# Designing a nanobody against a Variovorax GAF domain protein

The target is a GAF domain-containing protein from the bacterium Variovorax. The site considered here spans helices, strands and loops, mixing hydrophobic and charged side chains.

Target sequence: MNLTTDAAAAPYQDLGEVLRQRGVQEALRCLNAEVPHRYTAVFVLDGDLLRNLYMVDKLGEARPEQLAVVPLGSSFCQFVLRDGLLCTEDSREERLLDGSPYQGMVIAYHGVPLTHGDGRLAGTLCHFDLVRQSLSEAQFERLQQAGRLLSDPVLRAAAQGEGG

Starting nanobody: QVQLVESGGGLAQAGGSLRLSCAASGRTSRIAEMAWFRQPPGKEREFVAAGNWVLGRLYYADSVKGRFTISRDNAKNTVYLQMNSLKPEDTAVYYCAAKRPYPGGSGDEYDYWGQGTQVTVSS

Backbone model:
Amino acid sequence: MNLTTDAAAAPYQDLGEVLRQRGVQEALRCLNAEVPHRYTAVFVLDGDLLRNLYMVDKLGEARPEQLAVVPLGSSFCQFVLRDGLLCTEDSREERLLDGSPYQGMVIAYHGVPLTHGDGRLAGTLCHFDLVRQSLSEAQFERLQQAGRLLSDPVLRAAAQGEGG
Amino acid sequence: QVQLVESGGGLAQAGGSLRLSCAASGRTSRIAEMAWFRQPPGKEREFVAAGNWVLGRLYYADSVKGRFTISRDNAKNTVYLQMNSLKPEDTAVYYCAAKRPYPGGSGDEYDYWGQGTQVTVSS
């Protein structure tokens, strides 16, 4: 039970149970532990802006100031909201992202939408990193599942001015 | 790589129904949208219907709206086209198509195509 196999079994934790018992931030820490990406984050729409409501950083450093509030039209998130997902191992290889000031700063990005209860798009859940990273099929499916699960708690927190 | 296989084509009478299936296999988790196209005899391939179930968006060509329904099974590996009130002009080879999120283009092109299934509607 003290082998890496037991640590690898942690990706099968019930995120719903973690969410109910310990909240969104801890659910995101569990999710982030399953992938090599340094960051896992939640952004919510506020007009033409995306506000970072939650962030996990494996290194535990302060959130970069430029990620606290991101204009929608220059963000990677706009493509998640347009297409239903955005997946890149290296943003410098993506011409779709050439107009974004975050290209080359955010290198790896894998994102999925968050939705209101009526189906309207409300924000994004993503894994990202400042270096190249890959995400397996199973890990991406896990991220999609997490997006569906976290949408309501995240949006309630945003509406009440909480967030983190 | 994604592979798409259509089935369910055949002969139908005008006013009848057919249900086409498109089974997707391979690296399907990153497919955001799946669609049906058709190529009538002697004509160019034309759009029929598409669905993006992540975003909850369904699209239909005007010529099939109200008669055809696109849907997906719970396993997300098979997309269907239910074709009701068939007309002779629905005669075509029907193709399933899929696109992954566009990493560097316009987002309008489909990356993967099936081999096609013949639908023939007699009067």
């Amino acid at each position: 039970m003290n082998l890496t196999t037991d640590a690898a079994a942690a990706p099968y934790q019930d995120l719903g149970e973690v969410l109910r018992q310990r909240g969104v931030q801890e659910a995101l820490r569990c999710l982030n532990a399953e992938v090599p990406h340094r960051y896992t984050a939640v952004f919510v729409l506020d007009g033409d802006l995306l506000r970072n409501l939650y962030m996990v950083d494996k290194l535990g450093e302060a959130r970069p100031e430029q990620l606290a509030v991101v204009p929608l039209g220059s963000s990677f998130c706009q493509f998640v909201l347009r297409d239903g997902l955005l997946c890149t191992e290296d943003s410098r290889e993506e011409r779709l992202l050439d107009g974004s000031p975050y290209q080359g700063m955010v290198i790896a990005y894998h994102g999925v939408p968050l939705t209101h209860g009526d189906g309207r798009l409300a924000g994004t859940l993503c894994h990202f990193d400042l270096v190249r990273q890959s995400l397996s099929e199973a890990q991406f499916e896990r991220l999609q599942q997490a997006g569906r699960l976290l949408s309501d708690p995240v949006l309630r927190a945003a509406a009440q001015g909480e967030g983190g | 790589q994604v592979q798409l296989v259509e089935s369910g084509g055949g002969l139908a009478q005008a006013g009848g129904s057919l249900r086409l299936s498109c089974a997707a296999s391979g690296r399907t988790s990153r497919i955001a949208e799946m669609a049906w196209f058709r190529q009538p005899p002697g004509k160019e391939r034309e759009f029929v219907a598409a669905g993006n179930w992540v975003l909850g968006r369904l699209y239909y060509a005007d010529s099939v709206k109200g008669r055809f329904t696109i849907s997906r099974d719970n396993a997300k590996n098979t997309v269907y086209l239910q074709m009701n009130s068939l007309k002779p002009e629905d005669t075509a080879v029907y193709y399933c198509a899929a696109k992954r999120p566009y990493p560097g283009g316009s987002g309008d092109e489909y990356d993967y195509w099936g081999q096609g299934t013949q639908v023939t509607v007699s009067s």

Positions are numbered sequentially along each chain, not by an antibody scheme. All structures and binding effects are computed rather than measured, and may be mistaken. Each step mutates the reference, meaning the best design so far, initially the starting nanobody.

## Step 1: Positions 30 and 104

Carrying R to H at position 30 and G to W at position 104, the binder forms a weaker predicted interaction than the reference. In CDR1, R30 packs against target C87 and F140, hydrogen-bonds to the L135 backbone and forms a salt bridge with E137. Shorter, mostly neutral histidine probably cannot do all this. However, the variant has no reliable pose, and tryptophan replacing G104, which grazes target E94, may also contribute.

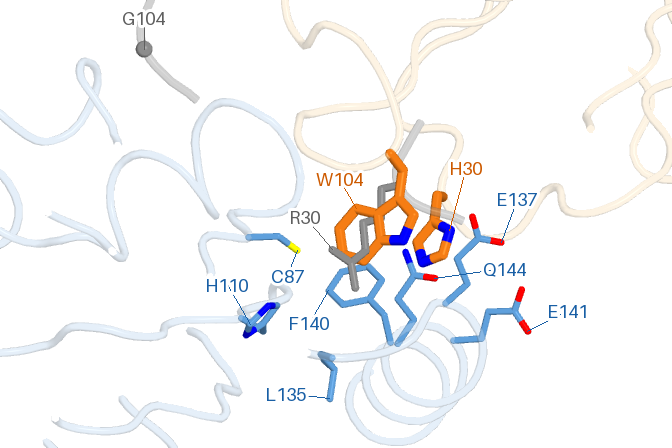
R to H at 30 and G to W at 104, with target C87, L135, E137 and F140; old side chains are gray, new ones orange and target residues blue. Only one of the repeated predictions is pictured each time, with dashes for its possible hydrogen bonds; only those that persist from model to model count as bonds in the text.

## Step 2: Position 55

With L to Y at position 55, affinity probably sinks below the reference. This CDR2 leucine rests against target D83, G84 and L121. Tyrosine may be too bulky there, although the variant's placement is uncertain.

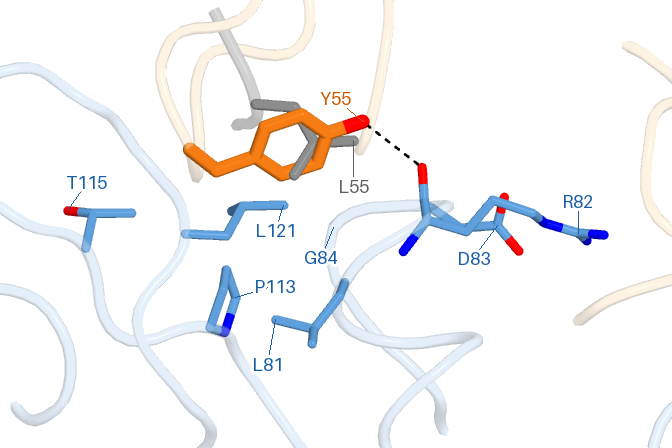
L to Y at 55, with target D83, G84 and L121.

## Step 3: Position 104

Predicted affinity after G to R at position 104 stands about level with the reference. Arginine in CDR3 could in principle pair with target E94, but no dependable pose supports this. Glycine stays.

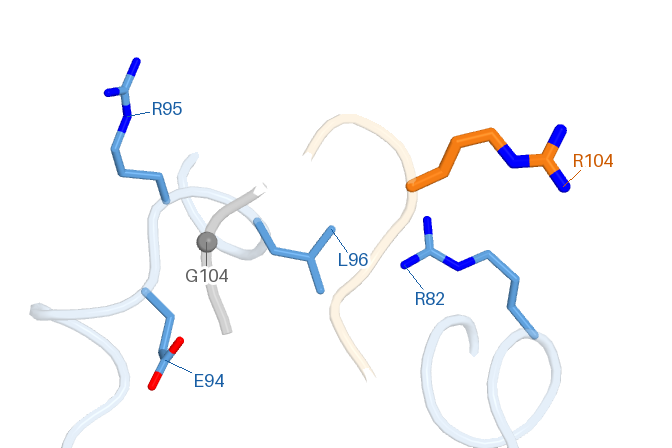
G to R at 104, laid onto the earlier pose, with target R82 and E94.

## Step 4: Positions 54 and 101

Once V to I at position 54 and P to S at position 101 are introduced, the modelled interaction strengthens. The larger I54 keeps valine's packing on target G84 and P113 and also reaches L85. S101 still packs on L85 and adds a hydrogen bond to its backbone, which proline cannot donate. Binder A32 also gains contact with target D83. Either mutation could be responsible, and both enter the reference.

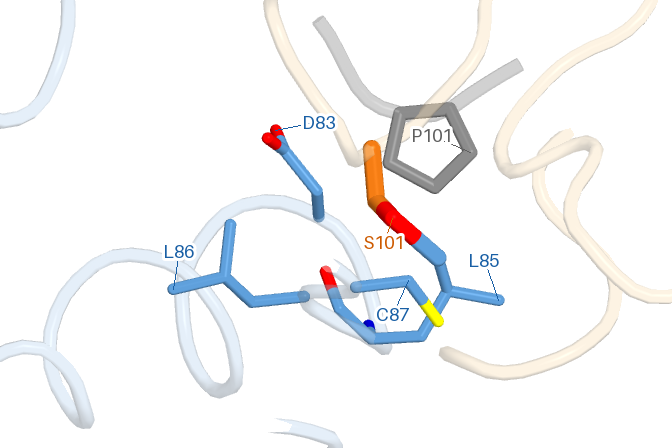
P to S at 101, with target D83, L85, L86 and C87.

## Step 5: Position 55

Carrying L to Y at position 55, the updated binder is predicted to interact far more weakly than the reference. Again, leucine's packing on target D83, G84 and L121 gives way to an uncertain pose, consistent with a poor fit for the ring.

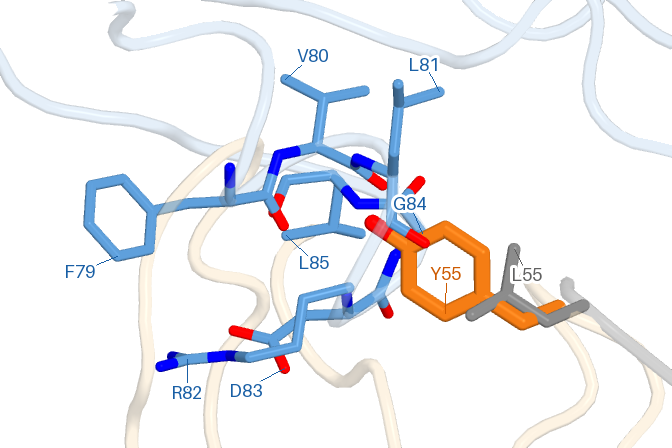
L to Y at 55, laid onto the earlier pose, with target D83 and G84.

## Step 6: Position 103

With P to E at position 103, affinity probably stays level with the reference. Proline's packing on target L96 disappears and glutamate finds no lasting partner. A new hydrogen bond from binder S101 to the target C87 backbone may compensate. Proline is retained.

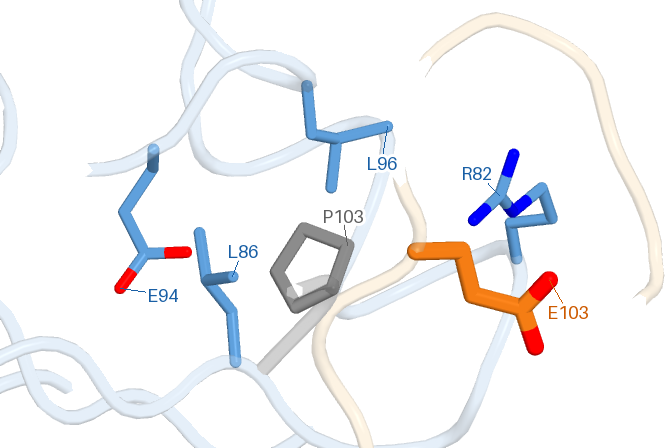
P to E at 103, with target E94 and L96.

## Step 7: Position 101

Predicted affinity after S to Y at position 101 stands far below the reference. Serine fits against target L85 and bonds to its backbone. Tyrosine carries its hydroxyl much farther out, on a ring that may not fit, and no convincing pose emerges.

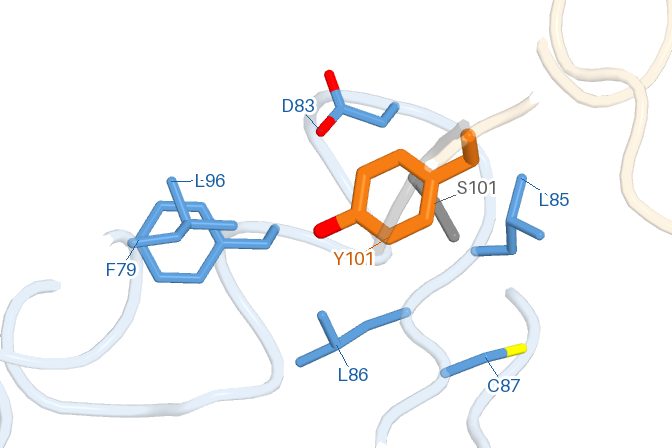
S to Y at 101, with target L85, L86 and C87.

## Step 8: Position 104

Once G to R at position 104 is introduced into this reference, the modelled interaction weakens. Glycine has no steady contact here, and arginine only brushes target C87 and E94. The pose shifts: binder Y102 gains contacts with target L135 and R30 packs on E137, but S29 loses its hydrogen bonds to E137 and R30 leaves C87. These losses may outweigh the gains.

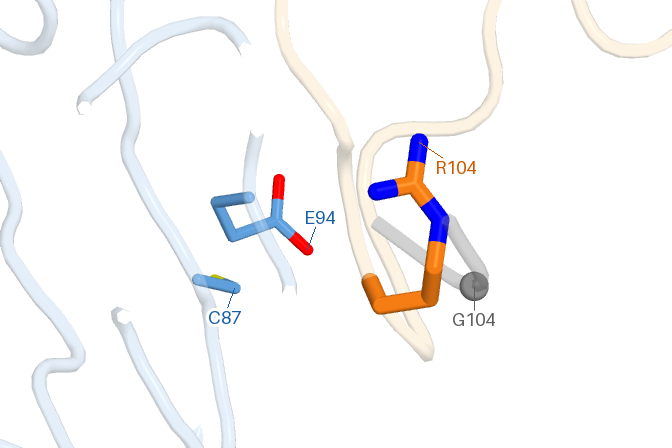
G to R at 104, with the old binder laid onto the new pose, and target C87 and E94.

## Step 9: Positions 55 and 58

Carrying L to Y at position 55 and L to T at position 58, the binder forms a far weaker predicted interaction than the reference. L58 has no stable target contact, and the variant cannot be placed reliably. Tyrosine alone already causes a large drop, so threonine evidently offers no rescue.

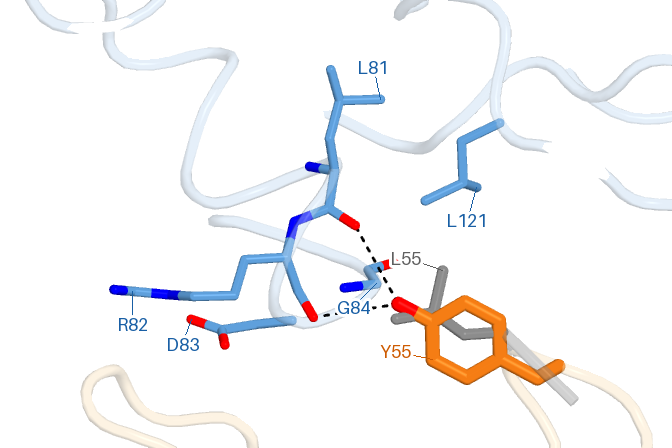
L to Y at 55, with target D83, G84 and L121.

## Step 10: Position 106

With S to G at position 106, affinity probably rises above the reference. Serine has no steady contact and glycine merely grazes target L96, while binder A32 moves from target D83 to L85. Glycine may let CDR3 bend more favorably, but the contacts do not establish this. The variant becomes the reference.

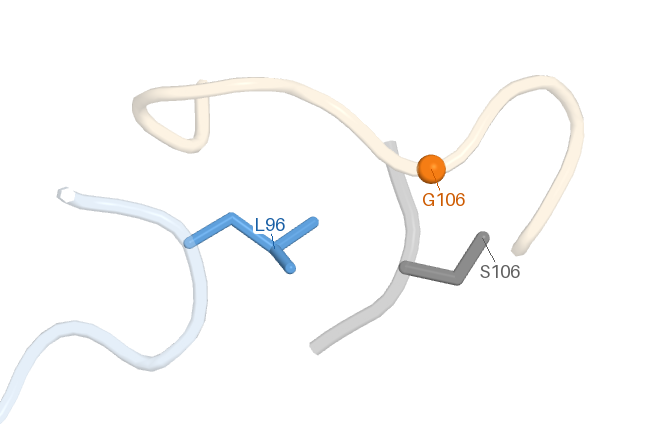
S to G at 106, with target L96.

## Step 11: Position 34

Predicted affinity after M to F at position 34 stands above the reference. Neither residue holds a target contact, and binder A32 loses its packing on target L85, so the contacts leave the gain unexplained. This position usually faces the nanobody core, where phenylalanine might support the loops. F34 is carried forward.

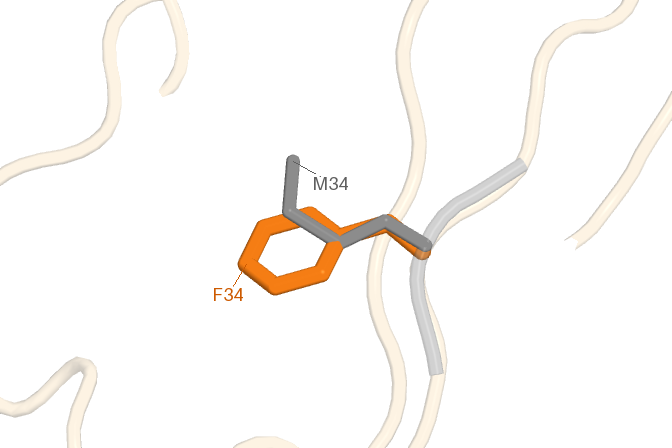
M to F at 34, with no target residue close enough to draw.

## Step 12: Position 103

Once P to S at position 103 is introduced, the modelled interaction weakens sharply. In the current reference, unlike that of step 6, proline nestles against target F76, F79, L86 and E94. Small, polar serine packs only on L96. Despite new contacts from binder A32 and Y102, R100 loses its salt bridge to target E94, and G104 its backbone bond to target R82. Proline plausibly both fills a hydrophobic patch and shapes the loop.

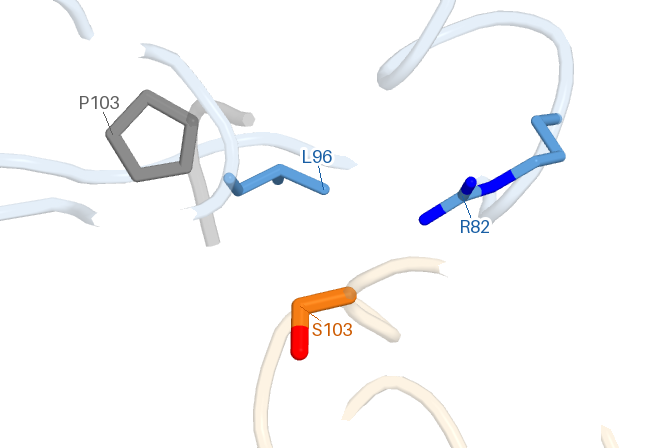
P to S at 103, with the old binder laid onto the new pose, and target R82 and L96.

## Step 13: Position 27

Carrying R to L at position 27, the binder forms a weaker predicted interaction than the reference. Leucine preserves packing on target E137 but cannot replace arginine's salt bridge to E89. Binder R100, P103 and G104 also lose contacts, suggesting that the charge helps hold the whole pose.

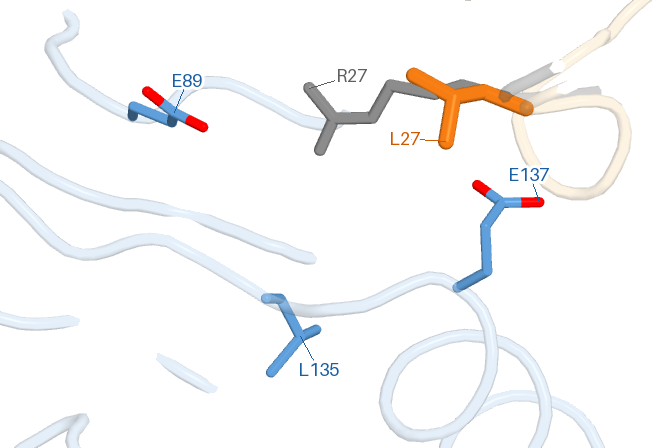
R to L at 27, with target E89 and E137.

## Step 14: Positions 28 and 103

With T to V at position 28 and P to V at position 103, affinity probably sinks far below the reference. T28's backbone bond to target E137 dwindles to a light touch. V103, though hydrophobic, leaves proline's patch and just brushes target L96, while binder residues 100 to 102 lose contacts. Step 12 makes position 103 a likely cause, but the two effects cannot be separated.

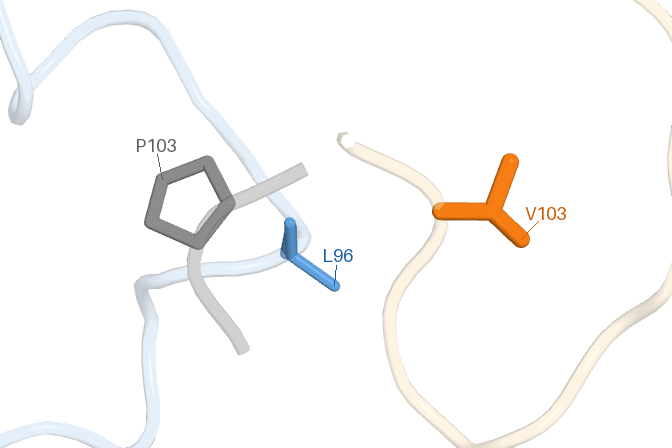
P to V at 103, with the old binder laid onto the new pose, and target L96.

## Step 15: Position 100

Predicted affinity after R to I at position 100 stands far below the reference. Arginine hydrogen-bonds to the target C87 backbone and pairs with E94. Nonpolar isoleucine keeps neither contact, and binder G104 loses its bond to target R82. Arginine's reach and charge appear to anchor CDR3.

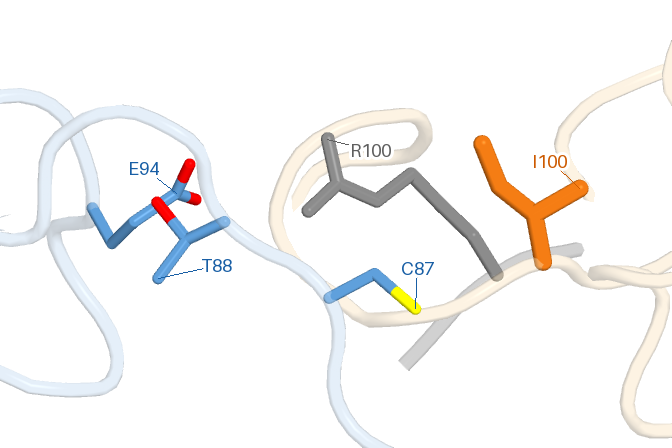
R to I at 100, with target C87 and E94.

## Step 16: Position 27

Once R to Y at position 27 is introduced, the modelled interaction weakens greatly. Like leucine, tyrosine packs on target E137 but forfeits the E89 salt bridge. Binder L55, S101 and G104 lose contacts too. Both replacements point to a need for positive charge.

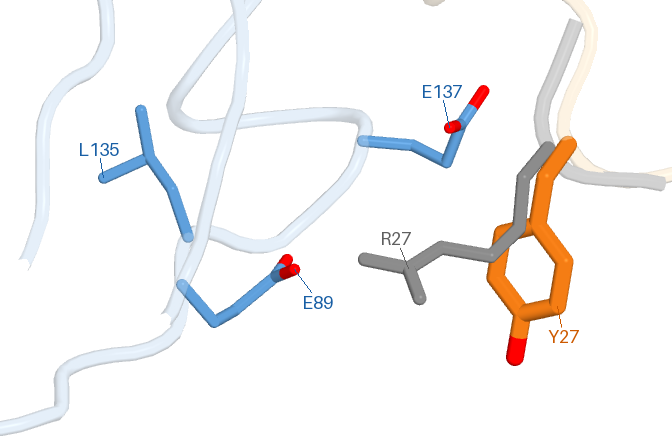
R to Y at 27, with target E89 and E137.

## What the target wants from a binder

The best design is the reference from step 11: QVQLVESGGGLAQAGGSLRLSCAASGRTSRIAEFAWFRQPPGKEREFVAAGNWILGRLYYADSVKGRFTISRDNAKNTVYLQMNSLKPEDTAVYYCAAKRSYPGGGGDEYDYWGQGTQVTVSS

It combines I54, S101, G106 and F34 and is predicted to bind far better than the starting nanobody, with moderate confidence in its modelled interface.

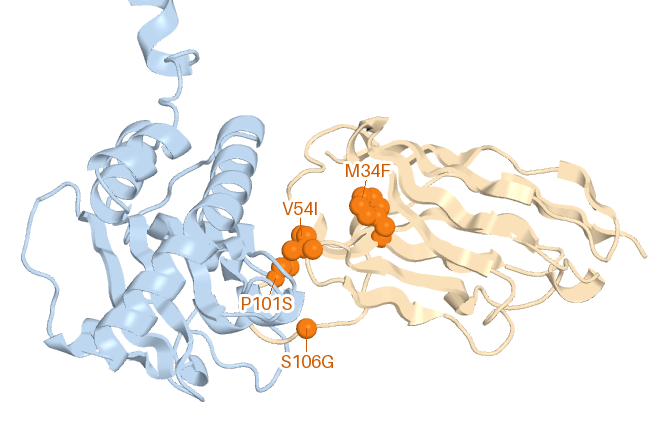
The final complex, with the target pale blue, the binder pale orange and side chains that differ from the start as orange spheres.

The predictions favor long, positive side chains facing the target's glutamates: binder R27 and R30 at E89 and E137, and R100 at E94. Binder T28 and S29 add hydrogen bonds to E137.

They also favor aliphatic I54 and L55 around target G84, small, polar S101 against target D83 and L85, and P103 on the patch formed by target F76, F79 and L86. Binder N52, R57, Y102 and G104 add hydrogen bonds to target R82 and D83. G106 and F34 are favored too, probably through indirect effects.

The changes to avoid, by these predictions, are tyrosine at binder positions 55 and 101, uncharged replacements for R27 or R100, arginine at 104, and loss of P103 once it occupies its hydrophobic patch.